# Fitting a minibinder to the loops of a TIM barrel

How can a small helical protein grip a surface made mostly of loops? This site, on a bacterial xylose isomerase-like TIM barrel domain-containing protein, mixes aromatic rings, charges and exposed backbone. A binder must cover the greasy parts while finding partners for the polar groups it buries.

Target sequence: MRIVLPTITTTWDSDWREKIKEINCLRLEEAAIFPTCLEKKEREEMYRLLEESTLKRIPLVHLRGDMAPEEISYLKEKFQTEIFNIHSPKINFFSKKLESLKKEFYLENTRIPWDEEEVKEFAGLCLDISHLENDKRLHPEIFENDMKILKKYPIGCNHISAVKKKMFFSNNEWQYDCHKLESFSELDYLKNYDISLFASYIAIELENPIEEQLRAKEYILEILKEKERSK

Starting binder, 82 residues: MSEIEKAKKVAKEQFIKKGINLSTLLEESSIDDIIEYFAEEYPDLDEEAQNVLRSFLEKAKEIRKSKGDEELQKYRDDFLES

In silico complex, binder last:
Amino acid sequence: MRIVLPTITTTWDSDWREKIKEINCLRLEEAAIFPTCLEKKEREEMYRLLEESTLKRIPLVHLRGDMAPEEISYLKEKFQTEIFNIHSPKINFFSKKLESLKKEFYLENTRIPWDEEEVKEFAGLCLDISHLENDKRLHPEIFENDMKILKKYPIGCNHISAVKKKMFFSNNEWQYDCHKLESFSELDYLKNYDISLFASYIAIELENPIEEQLRAKEYILEILKEKERSK
Amino acid sequence: MSEIEKAKKVAKEQFIKKGINLSTLLEESSIDDIIEYFAEEYPDLDEEAQNVLRSFLEKAKEIRKSKGDEELQKYRDDFLES
């Protein structure tokens, strides 16, 4: 059985404080958090607000490379976090204090191909299926590399974002994947991937309000149900 | 080599040669941590050059927050062009 989580995203176009308020209003007990744009003081504020929230579990956390090992222990103890994913230390700051913990983290695919020697240092893979689809369309050499890696290493979690019909220019590159969902058809790319690529924990990585993410959750669950029927 | 030239050399290595995405780096790391990371990788990056990089990164973060990715890209390219 797969668990699809709404996510408290913290990118600069995401209102993470409002998302926590939504969680409380909706009385949600489970969510993922992606504190990727929050520095230590903001993360401390977030943790206080989460402790006051209706959340009982945070199964999946996107780590930031400057987090202390104590923050990881805190999340495990307080919110029963099971899965931590992170971006590659080759392209993001990664504290030396986290080196001994790499075997507990899942390495996410990004704009560079997975390096198999790097993957071996981690627990396995975090597959962002929207990044994979973007690579399929624009960077076939990266897509081919990553499909080979996906056959060799465990997938601990997924991220799912929108994939637009037309590419757009952002961050000095053309891309299809986007953290803002405008139509459920932007999730239809998921239909083209084998069910074996979907992990037990799936985070919806969107800047959209939590209520919209819950509607996206229902759409994703229907896609997954259809895939199971068609096997 | 001047502090400005040292800072630009590191920025070119990171953002052009290695292809590190500046927006993602600014989103996921504090400027203090970015400078520490560069100082460890580049022993010749003295305090004066670090201050040039700090000023660049602070302005870049401000531009990204207020004006978006396209303006950040222009600012980066302007800094690297000389």
């Amino acid at each position: 059985m797969r668990i699809v989580l709404p996510t408290i995203t913290t990118t600069w176009d995401s209102d993470w404080r409002e998302k926590i308020k939504e969680i409380n209003c909706l009385r949600l007990e489970e969510a993922a958090i992606f504190p990727t744009c929050l520095e230590k003081k903001e993360r401390e504020e977030m943790y206080r607000l989460l402790e006051e929230s209706t959340l009982k579990r945070i199964p999946l956390v996107h780590l930031r490379g400057d987090m202390a090992p104590e923050e990881i222990s805190y999340l495990k103890e307080k919110f029963q976090t099971e899965i931590f994913n992170i971006h590659s230390p080759k392209i993001n700051f990664f504290s030396k204090k986290l080196e001994s913990l790499k075997k507990e983290f899942y390495l996410e695919n990004t704009r560079i191909p997975w390096d198999e020697e790097e993957v071996k240092e981690f627990a396995g893979l975090c597959l962002d299926i929207s990044h994979l689809e973007n690579d399929k369309r624009l960077h076939p050499e990266i897509f081919e590399n990553d499909m080979k890696i996906l056959k060799k290493y465990p997938i601990g979690c997924n991220h799912i974002s929108a994939v637009k019909k037309k590419m757009f220019f952002s961050n000095n590159e053309w891309q299809y994947d986007c953290h803002k969902l405008e139509s459920f058809s932007e999730l239809d790319y998921l239909k083209n991937y084998d069910i074996s690529l979907f992990a037990s924990y799936i985070a919806i990585e969107l800047e959209n309000p939590i209520e919209e993410q819950l509607r996206a959750k229902e759409y994703i669950l229907e896609i997954l149900k259809e895939k199971e029927r068609s096997k | 080599m001047s502090e400005i030239e040292k800072a630009k050399k590191v920025a070119k290595e990171q953002f052009i040669k290695k292809g590190i995405n500046l927006s993602t780096l600014l989103e996921e790391s504090s400027i203090d941590d970015i400078i520490e990371y560069f100082a460890e990788e580049y022993p010749d990056l003295d305090e004066e050059a670090q201050n040039v990089l700090r000023s660049f990164l602070e302005k870049a973060k401000e531009i990204r927050k207020s004006k978006g990715d396209e303006e950040l890209q222009k600012y980066r390219d302007d800094f690297l062009e000389s």

Nothing here is measured in a lab: every structure and outcome is a computed prediction. Each step applies swaps to the current lead, the best binder so far, beginning with the starting design.

## 1. Position 28

Claim: with E to Q at position 28, the variant and the current lead bind about equally. True or false?

Result: False; predicted binding is worse, so the lead stays. Binder E28, in helix 2, rests against target T36 and hydrogen-bonds to target H87 and N92. Q keeps the shape without the charge, but the variant cannot be placed reliably, leaving the cause uncertain.

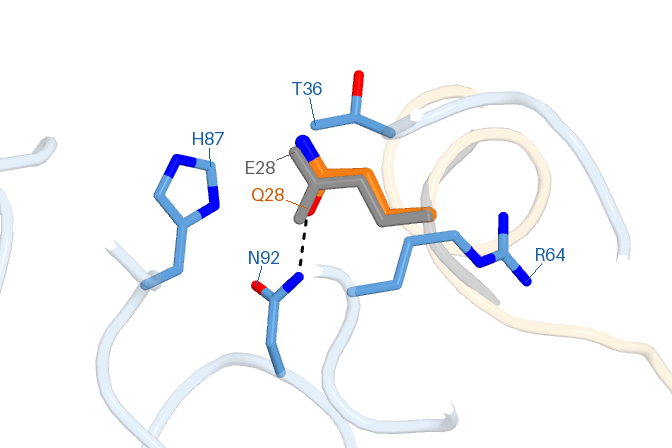
E to Q at position 28 near target T36, R64, H87 and N92, with the old side chain gray, the new orange and the target blue. In every panel, a dashed line is a polar contact in that particular model; the text follows the consensus of the predictions, so the two can differ.

## 2. Position 27

Tell me plainly whether E to R at position 27 helps or harms binding.

Result: It helps in the prediction, and becomes the current lead. Both side chains lie against target W12 and C37 from helix 2, and the backbone bond to target R64 persists. Unchanged contacts leave the gain unexplained, although arginine's flat, positive tip often suits a tryptophan ring.

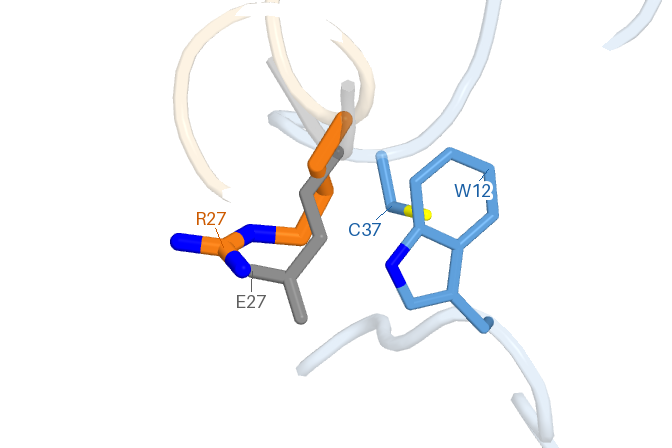
E to R at position 27 beside target W12 and C37.

## 3. Positions 20 and 21

How do I to Q at position 20 and N to S at position 21 look for binding?

Result: Unremarkable, with predicted binding about unchanged; the lead stays. In this binder loop, Q20 keeps the contact with target I91 and adds a hydrogen bond to its backbone. Position 21 still just grazes target N171, which binder D69 no longer contacts. Gain and loss may cancel.

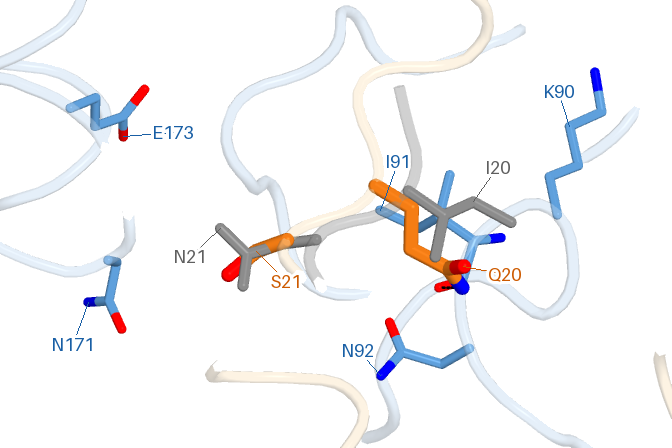
I to Q at position 20 and N to S at position 21 near target K90, I91, N92 and N171.

## 4. Positions 23 and 28

Claim: S to H at position 23 with E to R at position 28 leaves binding about equal. True or false?

Result: False; predicted binding is far worse, and both are dropped. No reliable pose emerges. Binder S23 only brushes the target, so the likelier cause is long, positive R28 disrupting the hydrogen bonds to target H87 and N92.

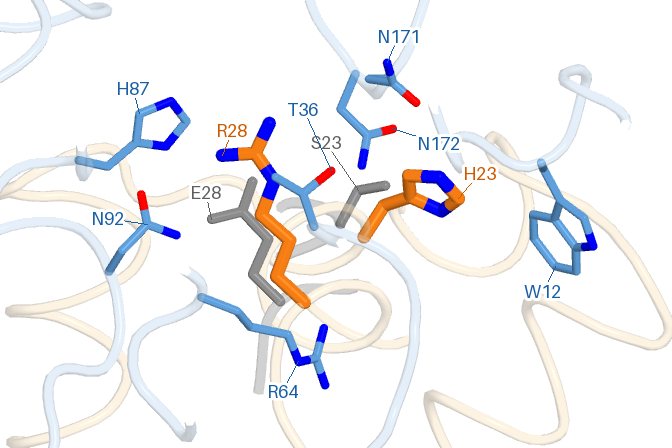
E to R at position 28 and S to H at position 23 near target W12, T36, H87 and N92.

## 5. Positions 25, 29, 33 and 38

Tell me plainly whether these help or harm together: L to N at position 25, S to N at 29, D to V at 33 and F to L at 38.

Result: They help predicted binding, and all enter the current lead. Binder L25 hardly reaches target F93, whereas N25 hydrogen-bonds to the backbone of target I91 and F93. Binder N29, formerly just leaning on F93, bonds to the backbone of target D66 and F93. Amides suit such exposed peptide groups.

In helix 3, V33 replaces a negative charge close to target D66 with a nonpolar contact, and L38 newly reaches target F93. Each is plausible, but none can be credited separately.

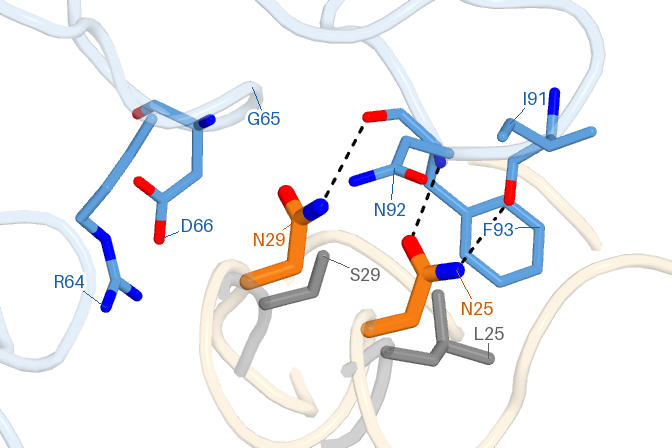
S to N at position 29 and L to N at position 25 near target G65, D66, I91 and F93.

## 6. Positions 20, 25, 28 and 40

How do I to K at position 20, N to W at 25, E to L at 28 and E to Y at 40 look for binding?

Result: Poor; predicted binding deteriorates sharply, so the lead stays. The variant has no dependable placement. Binder W25 and L28 cannot reproduce the old side-chain hydrogen bonds, Y40 cannot form a salt bridge with target K96, and K20 brings charge beside target I91 and F93. Any could contribute.

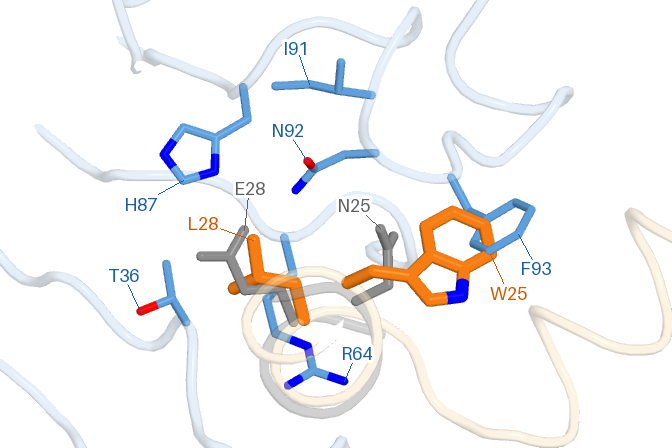
E to L at position 28 and N to W at position 25, laid onto the earlier pose near target H87, I91, N92 and F93.

## 7. Positions 26, 41, 61 and 73

Claim: L to F at position 26, E to Y at 41, K to R at 61 and Q to T at 73 leave binding about equal. True or false?

Result: False; predicted binding is far worse, and none is kept. Binder L26 and Q73 are marginal contacts, while E41 pairs with target K96, and K61 meets target W12 and E39. Added bulk or the removed charge may matter, but the pose is too uncertain to tell.

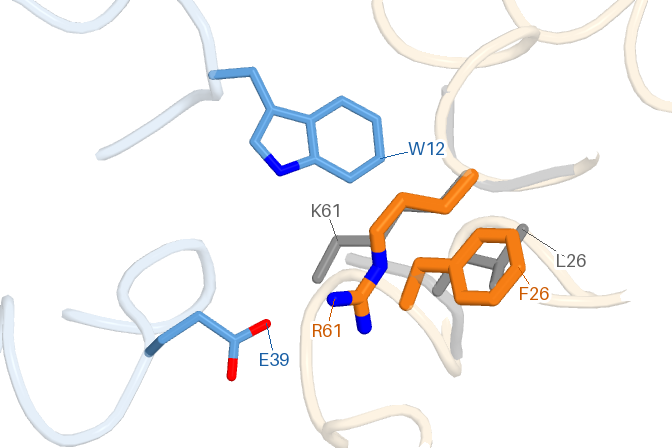
K to R at position 61 and L to F at position 26, laid onto the earlier pose near target W12 and E39.

## 8. Positions 21, 28, 38 and 41

Tell me plainly whether these help or harm: N to Y at position 21, E to D at 28, L to I at 38 and E to H at 41.

Result: They greatly harm predicted binding and are discarded. The swaps alter binder positions contacting target I91, H87, N92, F93 and K96. Without a trustworthy pose, shortening the acid at 28 and removing the one at 41 are only suspects.

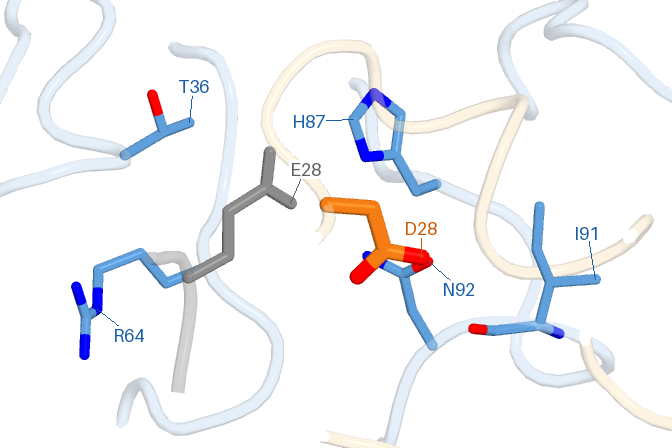
E to D at position 28, laid onto the earlier pose near target T36, H87 and N92.

## 9. Positions 26, 27, 29 and 40

How do L to F at position 26, R to N at 27, N to K at 29 and E to D at 40 look for binding?

Result: Poor; predicted binding falls steeply, and the lead stands. No convincing pose remains. Binder N27 probably covers less of target W12, K29 lacks the amide that bonds to target backbone, and D40 has less reach toward target K96.

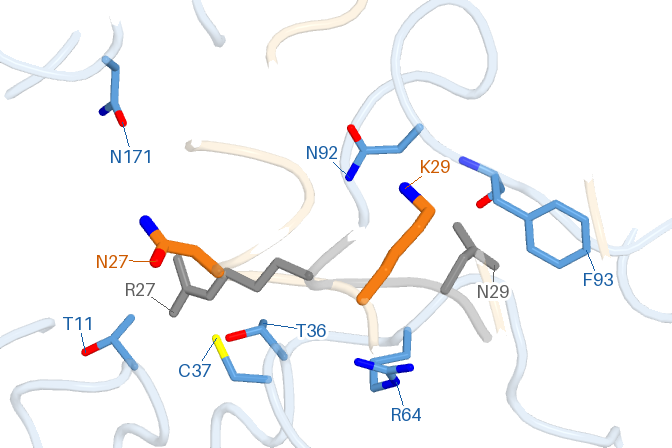
N to K at position 29 and R to N at position 27 near target T36, C37, R64 and F93.

## 10. Position 28

Claim: E to D at position 28, alone, leaves binding about equal. True or false?

Result: False; predicted binding is worse, so E stays. Binder D28 retains the hydrogen bonds to target H87 and N92 but loses touch with target T36, and binder K61 leaves target W12. With charge preserved, length appears to matter here.

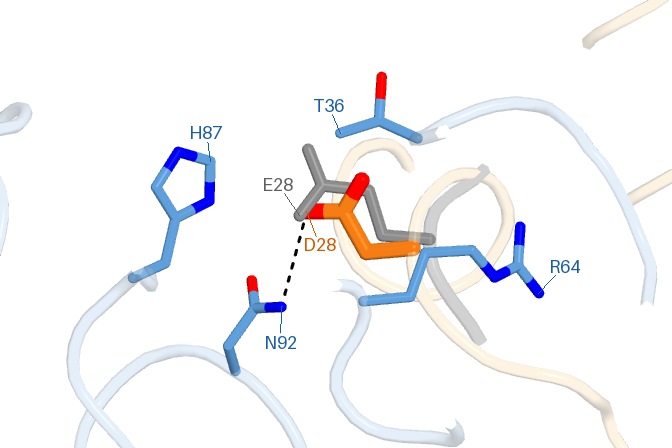
E to D at position 28 beside target T36, H87 and N92.

## 11. Position 24

Tell me plainly whether T to D at position 24 helps or harms binding.

Result: Neither, really, in the prediction; the lead stays. Binder T24 skims target H87 and N92, while D24 forms a salt bridge with target R111. Binder N29 loses contact with target G65, which may offset the new pairing.

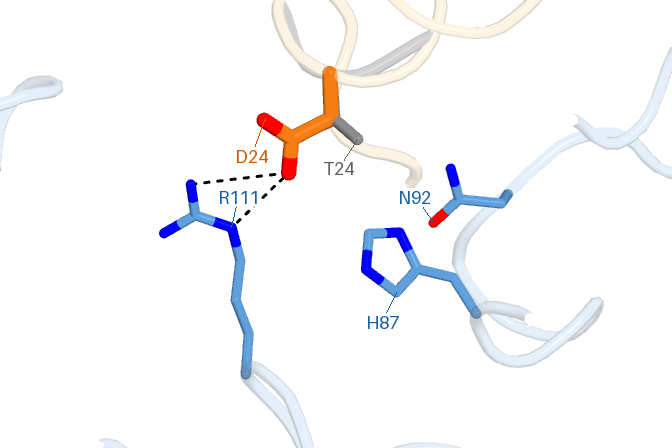
T to D at position 24 near target H87, N92 and R111.

## 12. Positions 28 and 69

How do E to Q at position 28 and D to F at position 69 look for binding?

Result: Promising: predicted binding improves, and the pair joins the current lead. Binder Q28 preserves the contacts with target T36, H87 and N92. In helix 5, F69 spreads across target N171 and N172, where D69 reaches only the former, though binder K61 leaves target W12.

Q28 alone scores worse in step 1, which points toward the ring at 69. The rest of the binder has changed since, however, so Q28 may now contribute.

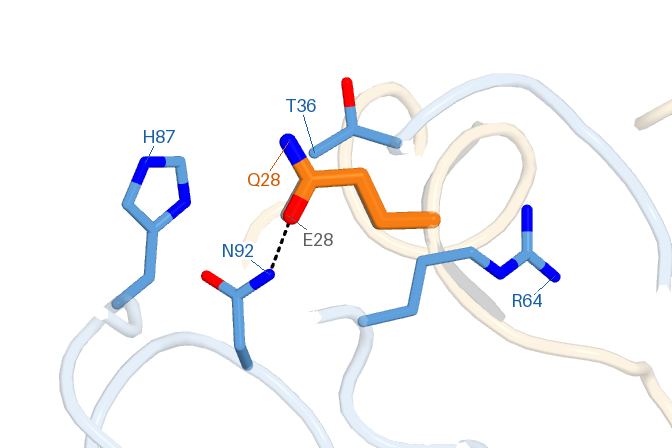
E to Q at position 28 beside target T36, R64, H87 and N92.

## 13. Positions 38 and 64

Claim: L to K at position 38 with R to K at position 64 leaves binding about equal. True or false?

Result: False; predicted binding is far worse, and neither is kept. Binder L38 touches target F93, and binder R64 touches target W12. Lysine may suit these rings less than a leucine or a flat guanidinium does, but the variant has no reliable pose to check.

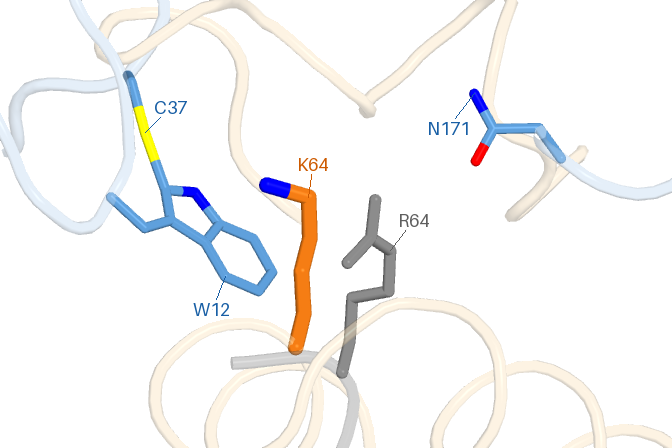
R to K at position 64, laid onto the earlier pose near target W12, C37 and N171.

## 14. Positions 24 and 61

Tell me plainly whether T to D at position 24 with K to L at position 61 helps or harms binding.

Result: It helps predicted binding, giving a new current lead. Binder D24 now hydrogen-bonds to target N92. In helix 4, L61 trades the salt bridge to target E39 for nonpolar contact with target W12. The binder also gains contacts with target P89, K90 and F94 while losing some with I91.

Since D24 alone is neutral on an earlier lead, L61 is the likelier contributor, though it is not isolated.

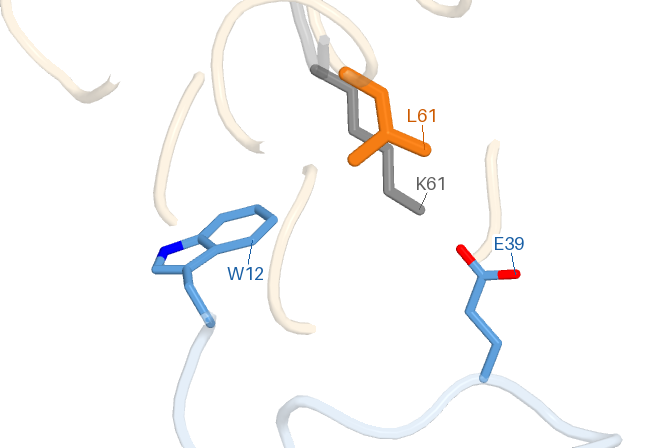
K to L at position 61 near target W12 and E39.

## 15. Positions 14 and 55

How do Q to E at position 14 and S to A at position 55 look for binding?

Result: Unremarkable, with predicted binding much the same; the lead stays. Binder position 14 only grazes target F93 either way, and 55 makes no lasting contact, so there is probably little to gain or lose.

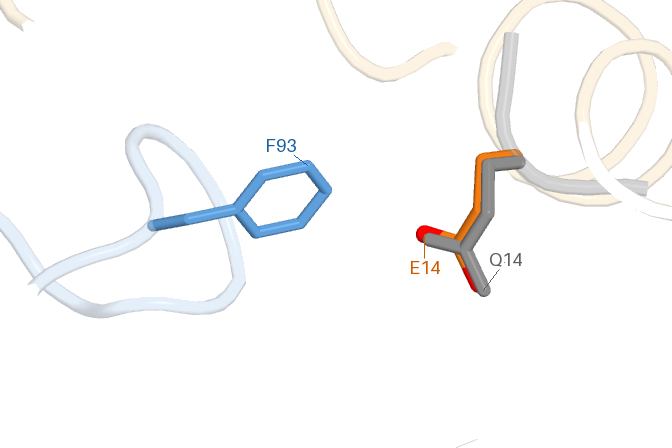
Q to E at position 14 near target F93.

## 16. Positions 27 and 64

Claim: R to L at position 27 with R to K at position 64 leaves binding about equal. True or false?

Result: False; predicted binding is far worse, and both arginines stay. Binder L27 and K64 still touch target W12, but L27 loses R27's contact with target C37 and hydrogen bond to target T36. Binder D24 and Q28 also stop bonding to target N92, despite some gains elsewhere. Merely touching the ring seems insufficient.

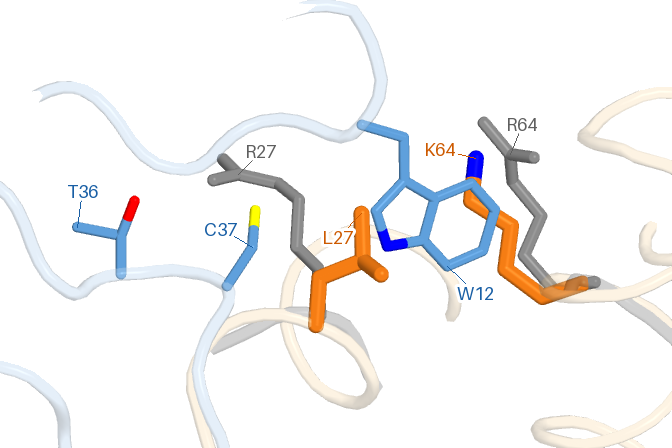
R to L at position 27 and R to K at position 64 near target W12, T36 and C37.

## 17. Positions 25, 26, 29 and 37

Tell me plainly whether these help or harm: N to D at position 25, L to V at 26, N to L at 29 and Y to F at 37.

Result: They severely harm predicted binding and are dropped. The binder adopts a different pose. Its D25 and L29 lose the asparagines' bonds to the backbone of target I91 and F93, and D25 lands near negative target E108 and E205. Binder V26 meets target T36 and H87, while F37 shifts from target P89 to D66. Losing the amide donors plausibly frees the binder to move.

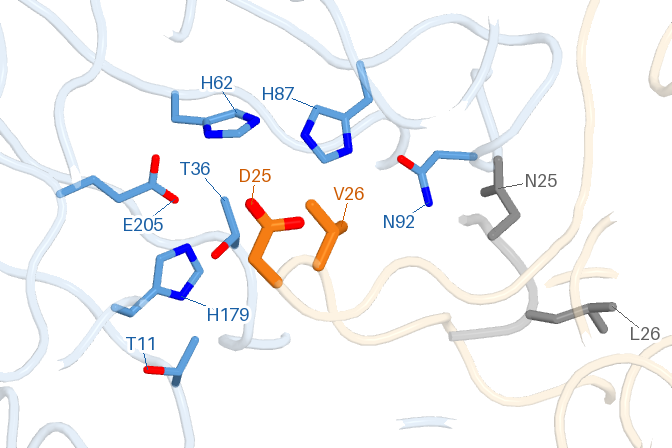
N to D at position 25 and L to V at position 26, with the old binder laid onto the new pose near target T36, H87, H179 and E205.

## What this target wants

The best design comes from step 14 and also carries the swaps of steps 2, 5 and 12. Its interface is confidently modelled, with predicted binding far better than at the start.

Final binder: MSEIEKAKKVAKEQFIKKGINLSDNLRQNSIDVIIEYLAEEYPDLDEEAQNVLRSFLEKALEIRKSKGFEELQKYRDDFLES

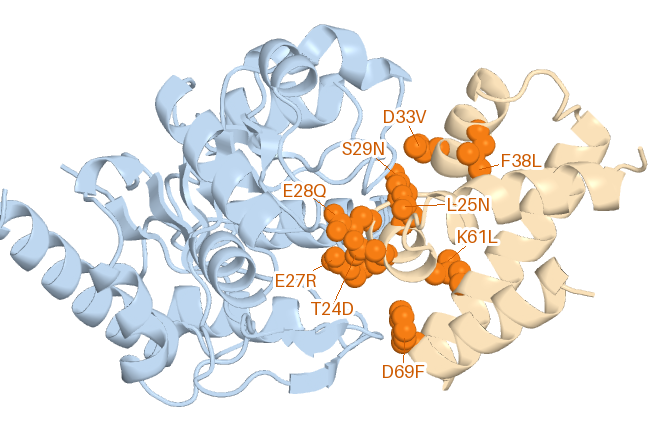
The whole final complex, with the target pale blue, the binder pale orange and side chains that differ from the start as orange spheres.

The predictions favor a polar core on the binder: asparagines at 25 and 29 for the target's exposed backbone, D24 toward target N92, and E or Q at 28, depending on context, long enough to reach target T36.

Around it, they favor covering the aromatic rings. Binder R27, L61, R64 and K65 surround target W12, while binder I20, I34, Y37 and L38 meet target F93. At the edges, they favor binder V33 beside target D66, F69 against target N171 and N172, and acids at 40 and 41 near target K96.

They disfavor shortening 28, replacing the asparagines or arginines, and putting lysine at 38. Most of these preferences rest on combined swaps; the clearest single-swap evidence supports R over E at 27 and E over D at 28.